Nanobody edits against a fibronectin type-III domain-containing protein

The starting design is a nanobody modelled against the strands and neighbouring loops of a fibronectin type-III domain-containing protein from Eurotatoria. Structures and binding outcomes here are all computed predictions, not assay measurements.

Target: MKILDTPEGPLGISEIKPDSCVLTWKPPKNDGGSPISNYIIEKFDTKKGDWQKVSSFCRVPFYEVTGLNEGSEYKFRVSAENIYGQSTPLECEKPIIAKHPFSMFN

Starting design: QVQLVESGGGLVQAGGSLRLSCTASGRTSSLFAMAWFRQAPGKEREFLATVLWSDGTAYYMDSVKGRFTISRDKGKNTVYLQMDSLKPEDTAVYYCTATLRRYTDIEYWGQGTQVTVSS

Here is the predicted structure of the unmutated complex.
């Protein structure tokens, strides 16, 4: 048995809103011989300086993060977990700001 | 608050095809994603494929990529799994799941439909 691999990237961030966004990724290439049980999703408010758990109940490679603070800047990371353990995390390349998708001019 | 009903399972010869359907009812205006899992006797339940409800983006496990296709019909609140080139190893109970916007930690599950692939 093997440690399961990091989820495959990129960690996509879409549908960014003042209190939410949608994360997308790909499952690890190698699960170590056991199906993935869940993903662990964490957020990092860049002004607070620590990773906080968002969920450990996600079983598909999509997740809608809620409870973001409007105007705050966040990074995200996702780990996979199966009966043999937890992978290293996949991090997003760049932070996002929780804000309205139409931020301009009207 | 979502009910899921799978259909389309049955007995098929190796190399054959089946199309599974799963219809959601209840609070379907908030659907975020629907997915298919399976469980063979004596094995752990495993994820197969998922589709994001808003735009139809789909993702597949490598073990079924190229053979299975997930699709959805928003008007019917239905997700499909087209299974081609079936193998005896695909024999399992197939389950449909759904998650809702803002509450994606809560998964709704159907009762399952049996697929049996004979050699």
């Amino acid at each position: 048995m093997k440690i399961l691999d990091t989820p495959e990237g990129p960690l996509g961030i879409s549908e960014i809103k003042p209190d939410s966004c949608v994360l997308t990724w790909k499952p690890p290439k190698n699960d170590g011989g056991s199906p993935i049980s869940n993903y662990i999703i964490e957020k990092f408010d860049t002004k607070k300086g620590d990773w906080q758990k968002v969920s450990s109940f996600c079983r598909v490679p999509f997740y809608e993060v809620t409870g973001l603070n409007e105007g705050s800047e966040y990074k995200f990371r996702v780990s996979a977990e199966n009966i043999y353990g937890q992978s290293t995390p996949l991090e997003c390349e760049k932070p996002i700001i929780a804000k309205h998708p139409f931020s301009m001019f009207n | 608050q979502v009910q899921l009903v799978e259909s389309g399972g049955g007995l098929v010869q190796a190399g054959g095809s089946l199309r599974l359907s799963c219809t959601a009812s209840g609070r379907t205006s908030s659907l975020f994603a629907m997915a298919w899992f399976r469980q063979a006797p004596g094995k752990e339940r495993e994820f197969l494929a998922t589709v994001l409800w808003s735009d139809g983006t789909a993702y597949y496990m490598d073990s079924v990529k190229g053979r299975f296709t997930i699709s959805r019909d928003k008007g019917k609140n239905t997700v499909y799994l087209q299974m081609d080139s079936l193998k005896p190893e695909d024999t399992a109970v197939y389950y449909c799941t759904a998650t809702l916007r803002r509450y994606t930690d809560i998964e709704y599950w159907g009762q399952g439909t049996q697929v049996t692939v004979s050699s």

Numbering is sequential along each chain, not by an antibody scheme. The binder's CDR1 and CDR2 gather around target F62, while its framework lies against target P35, V60 and P61. CDR3 reaches target Y63 and the charged E15, D19, R59 and E64.

The first step makes V51P and R102Y. Binder V51 grazes target F62, while R102 forms a salt bridge with target D19 and a backbone hydrogen bond to E64. Engineered into the starting design, the pair is predicted to loosen binding greatly. Tyrosine keeps the backbone bond but loses the bridge, and proline may strain CDR2.

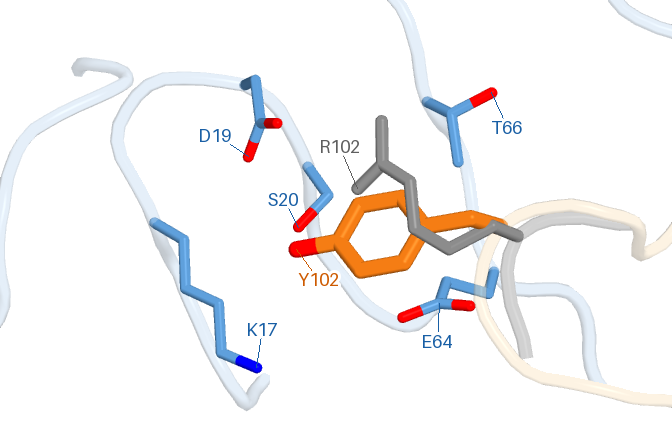
R102Y near target D19, E64 and T66, with the old side chain gray, the new one orange and target residues blue. Throughout, dashed lines are the polar contacts of just the one model drawn; the text follows the consensus of the predictions, so the two can differ.

Next come F32A, A33P and R102S. Binder F32 rests on target V22, F62, Y63 and E64, A33 brushes F62, and R102 pairs with D19. Here the edits lower predicted binding sharply. The model cannot place this variant reliably, so contacts offer no explanation, though removing both a ring and a charge is plausibly costly.

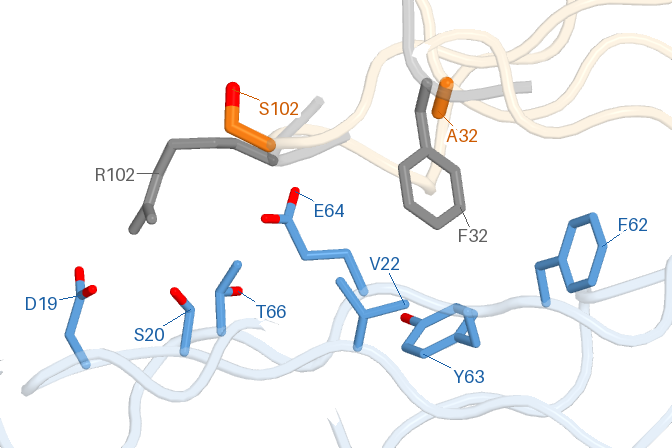
F32A and R102S laid onto the earlier pose, near target D19, V22, F62 and E64.

L52A and T57V alter CDR2, where L52 lies against target F62 and T57 hardly reaches it. If tested, the pair is expected to come out about level with the starting design, which stays in place. Alanine still meets F62 and valine makes no lasting contact, suggesting that position 52 needs little bulk.

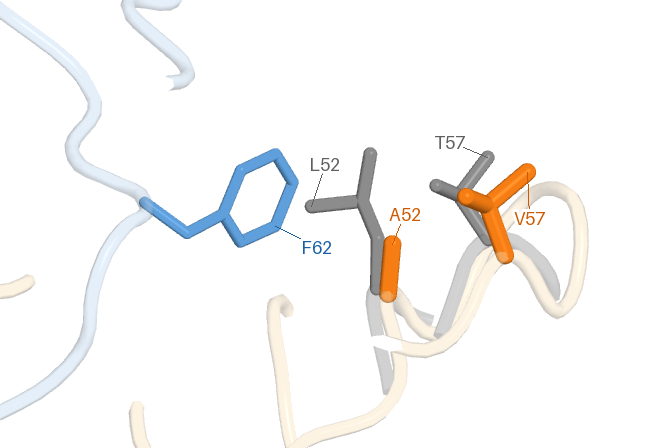
L52A and T57V beside target F62.

The next step combines F32L, R101Y and T104S. Binder F32 covers the patch around target F62, R101 bridges to target E15 and E64 but sits near the like-charged K17, and T104 leans on target Y63. The edits may render the binder more potent in predicted binding, and this becomes the best design so far. L32 keeps target V22 and F62, Y101 lies on E15 and E64 with a hydrogen bond to E15, and S104 bonds to the E64 backbone. Relief of repulsion from K17 may help, but no edit is isolated.

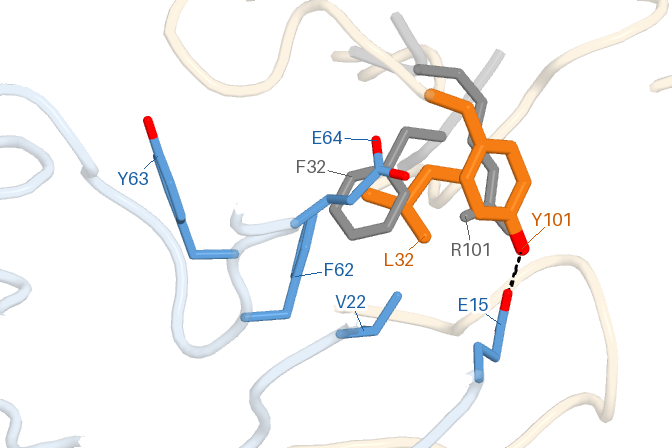
F32L and R101Y among target E15, V22, F62 and E64.

L52I and Y101W follow, replacing a leucine on target F62 and the tyrosine bonded to target E15. What happens to predicted binding is that it falls steeply. Isoleucine still touches F62. Tryptophan reaches target V22 but loses the E15 bond, and may crowd binder L32, which leaves V22.

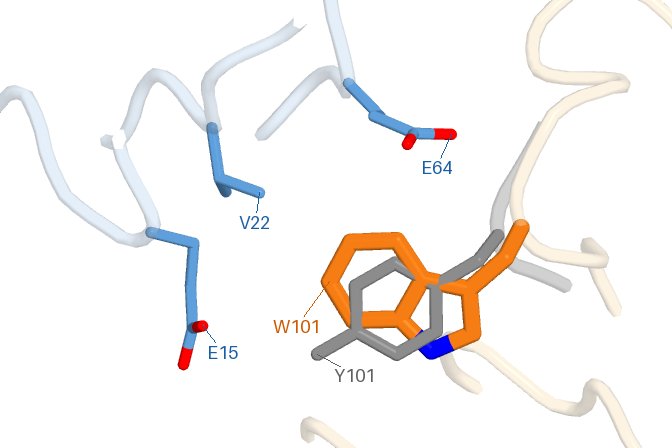
Y101W beside target E15, V22 and E64.

With L52F and S54I, the residues replaced lie on target F62 and at the edge of target E15, respectively. Engineered into the best design so far, they loosen modelled binding. Phenylalanine adds target T24 and isoleucine stays peripheral. Binder Y59 loses T24 and W25, perhaps displaced by the ring.

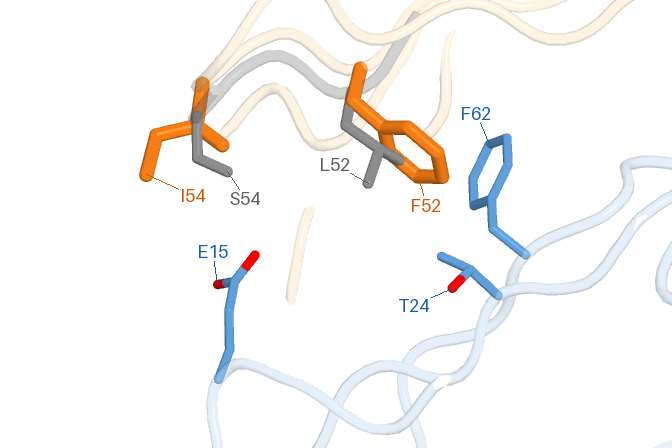
L52F and S54I near target E15, T24 and F62.

Y101S and D105G replace the tyrosine on target E15 and E64 and an aspartate hydrogen-bonded to target S55 and Y63. Here the edits lower predicted binding by a wide margin. Serine bonds to E64 but gives up the ring's packing, and glycine cannot make the aspartate's bonds. CDR3 probably loses support at both places.

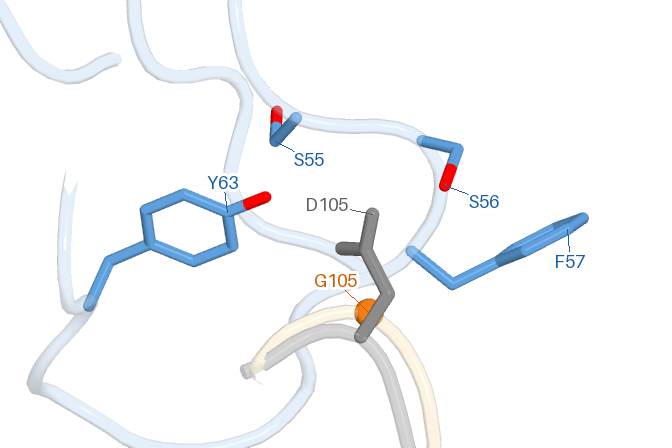
D105G near target S55, S56, F57 and Y63.

Y101R and S104Y exchange that same tyrosine and the serine bonded to the backbone of target E64. If tested, the variant is expected to fall far behind the best design so far. Arginine regains its salt bridges, along with its closeness to target K17. Y104 lies on target Y63 and T66 without the backbone bond, and may be too large, since binder D105 stops packing against Y63.

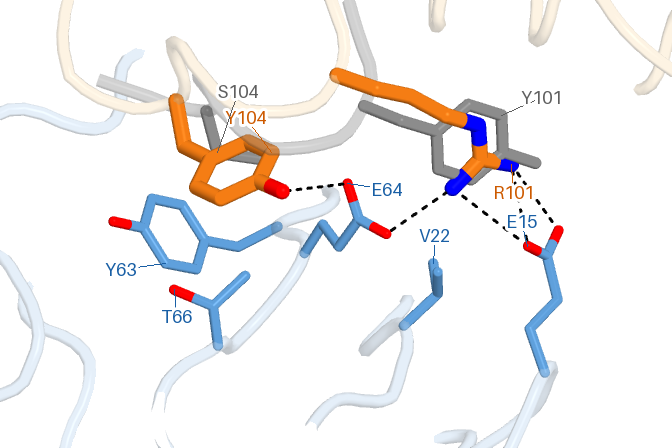
Y101R and S104Y near target E15, Y63, E64 and T66.

A33G and E107L change an alanine resting on target F62 and a glutamate salt-bridged to target R59. The pair may render the binder more potent, according to the model, and is carried forward as the best design so far. Glycine only skims F62, while leucine lies against R59. Covering arginine's hydrocarbon stem may be worth more than an exposed charge pair, although glycine could also contribute.

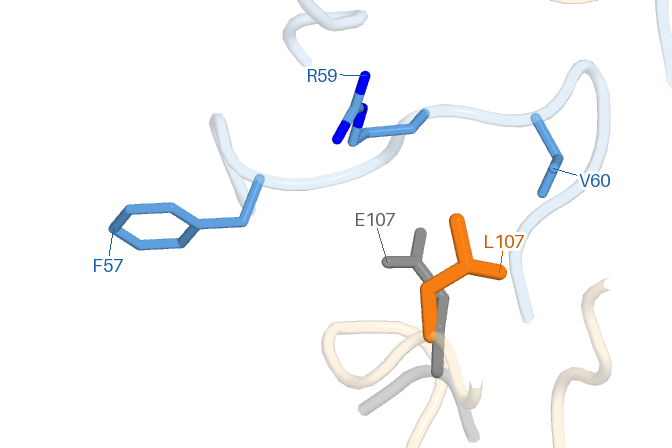
E107L beside target F57, R59 and V60.

The following step makes L32V, L52P and S104K. Binder L32 touches target V22 and F62, L52 touches T24 and F62, and S104 bonds to the E64 backbone. Predicted binding goes down heavily. Valine no longer reaches V22, proline leaves F62, and lysine loses the backbone bond, so the loss is probably shared.

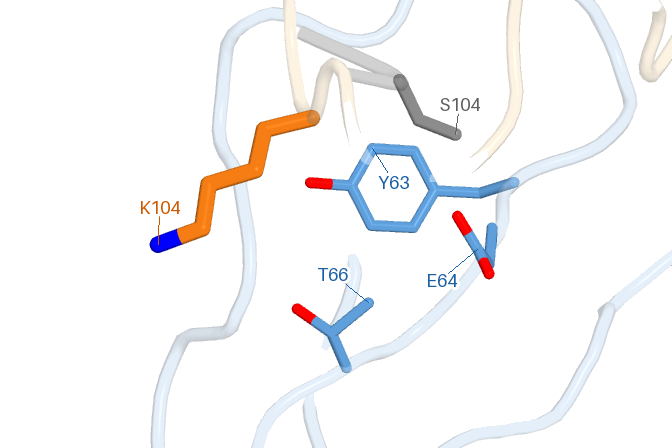
S104K near target Y63, E64 and T66.

T50F, T99M and D105S replace a threonine on target P61 and F62, another on F62, and the aspartate bonded to target S55 and Y63. Engineered into the best design so far, they are predicted to weaken binding severely. F50 adds target T24 and M99 keeps F62, but S105 makes neither hydrogen bond. Extra bulk may also disturb nearby framework contacts.

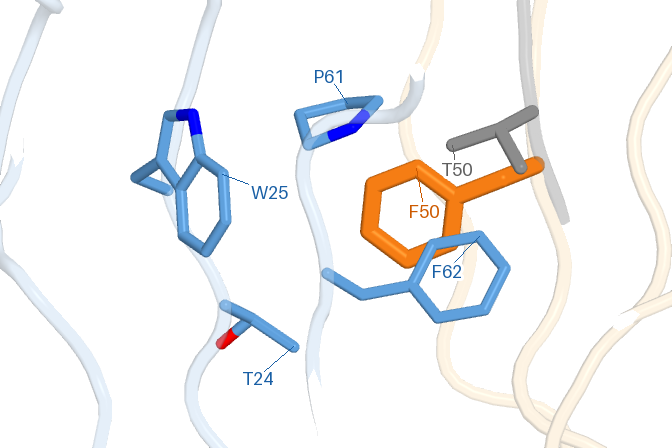
T50F among target T24, W25, P61 and F62.

L52F and L107F put rings in place of leucines, one on target T24 and F62, the other on target R59. Here the edits lower computed binding. F52 trades T24 for V22, and F107 spreads onto target C58 and V60. As in the earlier L52F variant, binder F47 and Y59 lose contacts, hinting that this ring disturbs its neighbours.

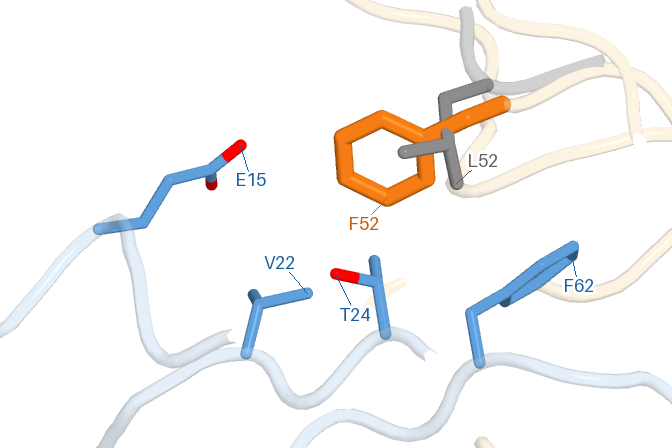
L52F near target E15, V22, T24 and F62.

G33F and Y101K replace the glycine skimming target F62 and the tyrosine on target E15 and E64. If tested, the pair is expected to trail the best design so far by a long way. The binder shifts, with F33 taking target V22 and F62 from L32, which suggests crowding. Despite its positive charge, lysine scarcely meets E64.

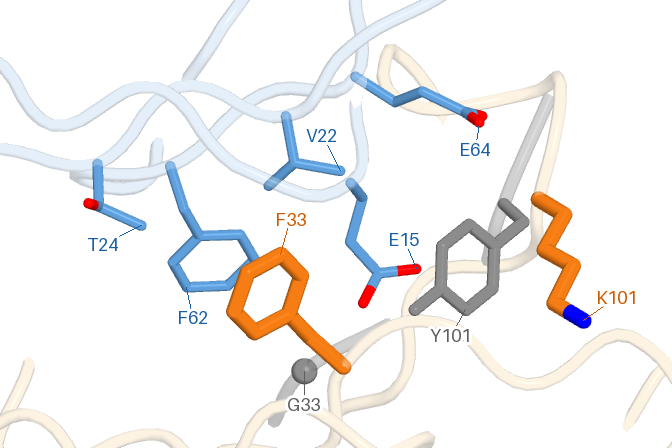
Y101K and G33F near target E15, V22, F62 and E64.

T99D and R102A alter a threonine against target F62 and the arginine that pairs with target D19 and rests on T66. They may render the binder less potent in predicted binding. Alanine keeps only the backbone bond to target E64, and aspartate puts a charge against the F62 ring. Either could account for the decline.

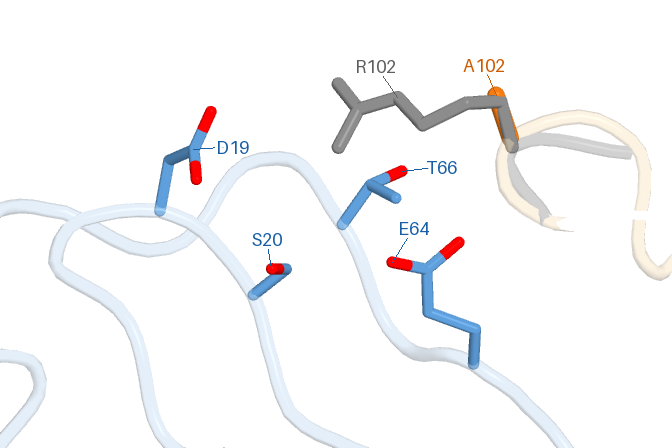
R102A near target D19, S20, E64 and T66.

L32W, L52M and T99V all change residues touching target F62. What happens to modelled binding is a large drop. All still meet F62, tryptophan adds target Y63 and E64, and valine adds V60. Binder F37 and F47 lose V60, however, so the new contacts may come at the framework's expense.

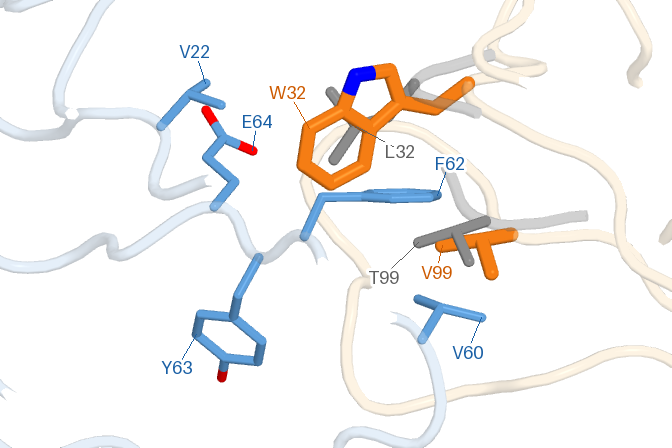
L32W and T99V among target V22, V60, F62, Y63 and E64.

G33Y, L52V and Y101W replace the glycine near target F62, the leucine on target T24 and F62, and the tyrosine bonded to target E15. Engineered into the best design so far, they greatly loosen predicted binding. No dependable placement emerges, so crowding by the larger rings is only a guess.

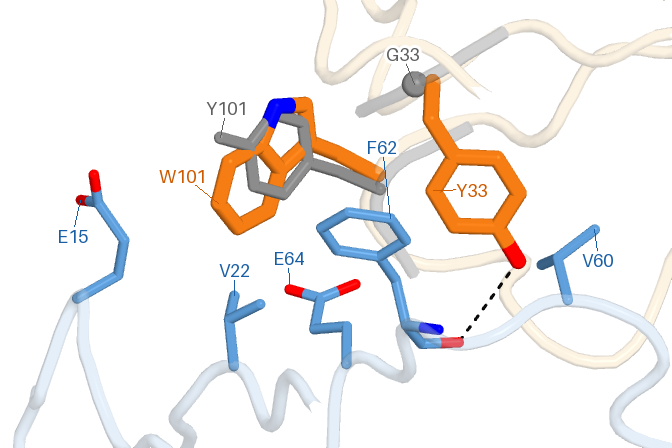
Y101W and G33Y near target E15, V22, F62 and E64.

The best design overall carries F32L, A33G, R101Y, T104S and E107L. It is predicted to bind far better than the start, with a confidently modelled interface.

Final design: QVQLVESGGGLVQAGGSLRLSCTASGRTSSLLGMAWFRQAPGKEREFLATVLWSDGTAYYMDSVKGRFTISRDKGKNTVYLQMDSLKPEDTAVYYCTATLYRYSDILYWGQGTQVTVSS

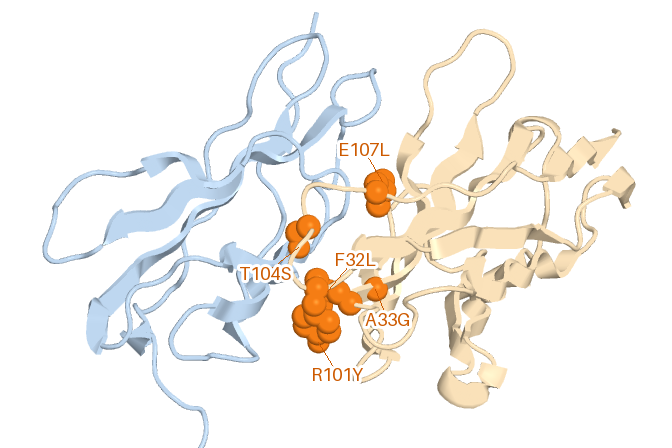
The whole final complex, with the target pale blue, the binder pale orange and side chains that differ from the start as orange spheres.

Since edits came in groups, the preferences at single positions are inferences. Around target F62, the predictions favor modest, uncharged side chains: leucine at binder 32, glycine at 33, threonine at 50 and 99, and leucine at 52, where alanine also seems tolerated. Binder F37, F47 and Y59 extend this surface over target V60, P61 and T24.

In CDR3 they favor tyrosine at 101 for target E15 and E64, arginine at 102 for D19, serine at 104 for the E64 backbone, aspartate at 105 for S55 and Y63, and leucine at 107 against R59. They disfavor added rings around F62, prolines at the positions tried, large residues at 104, and giving up the polar contacts of Y101, R102 or D105.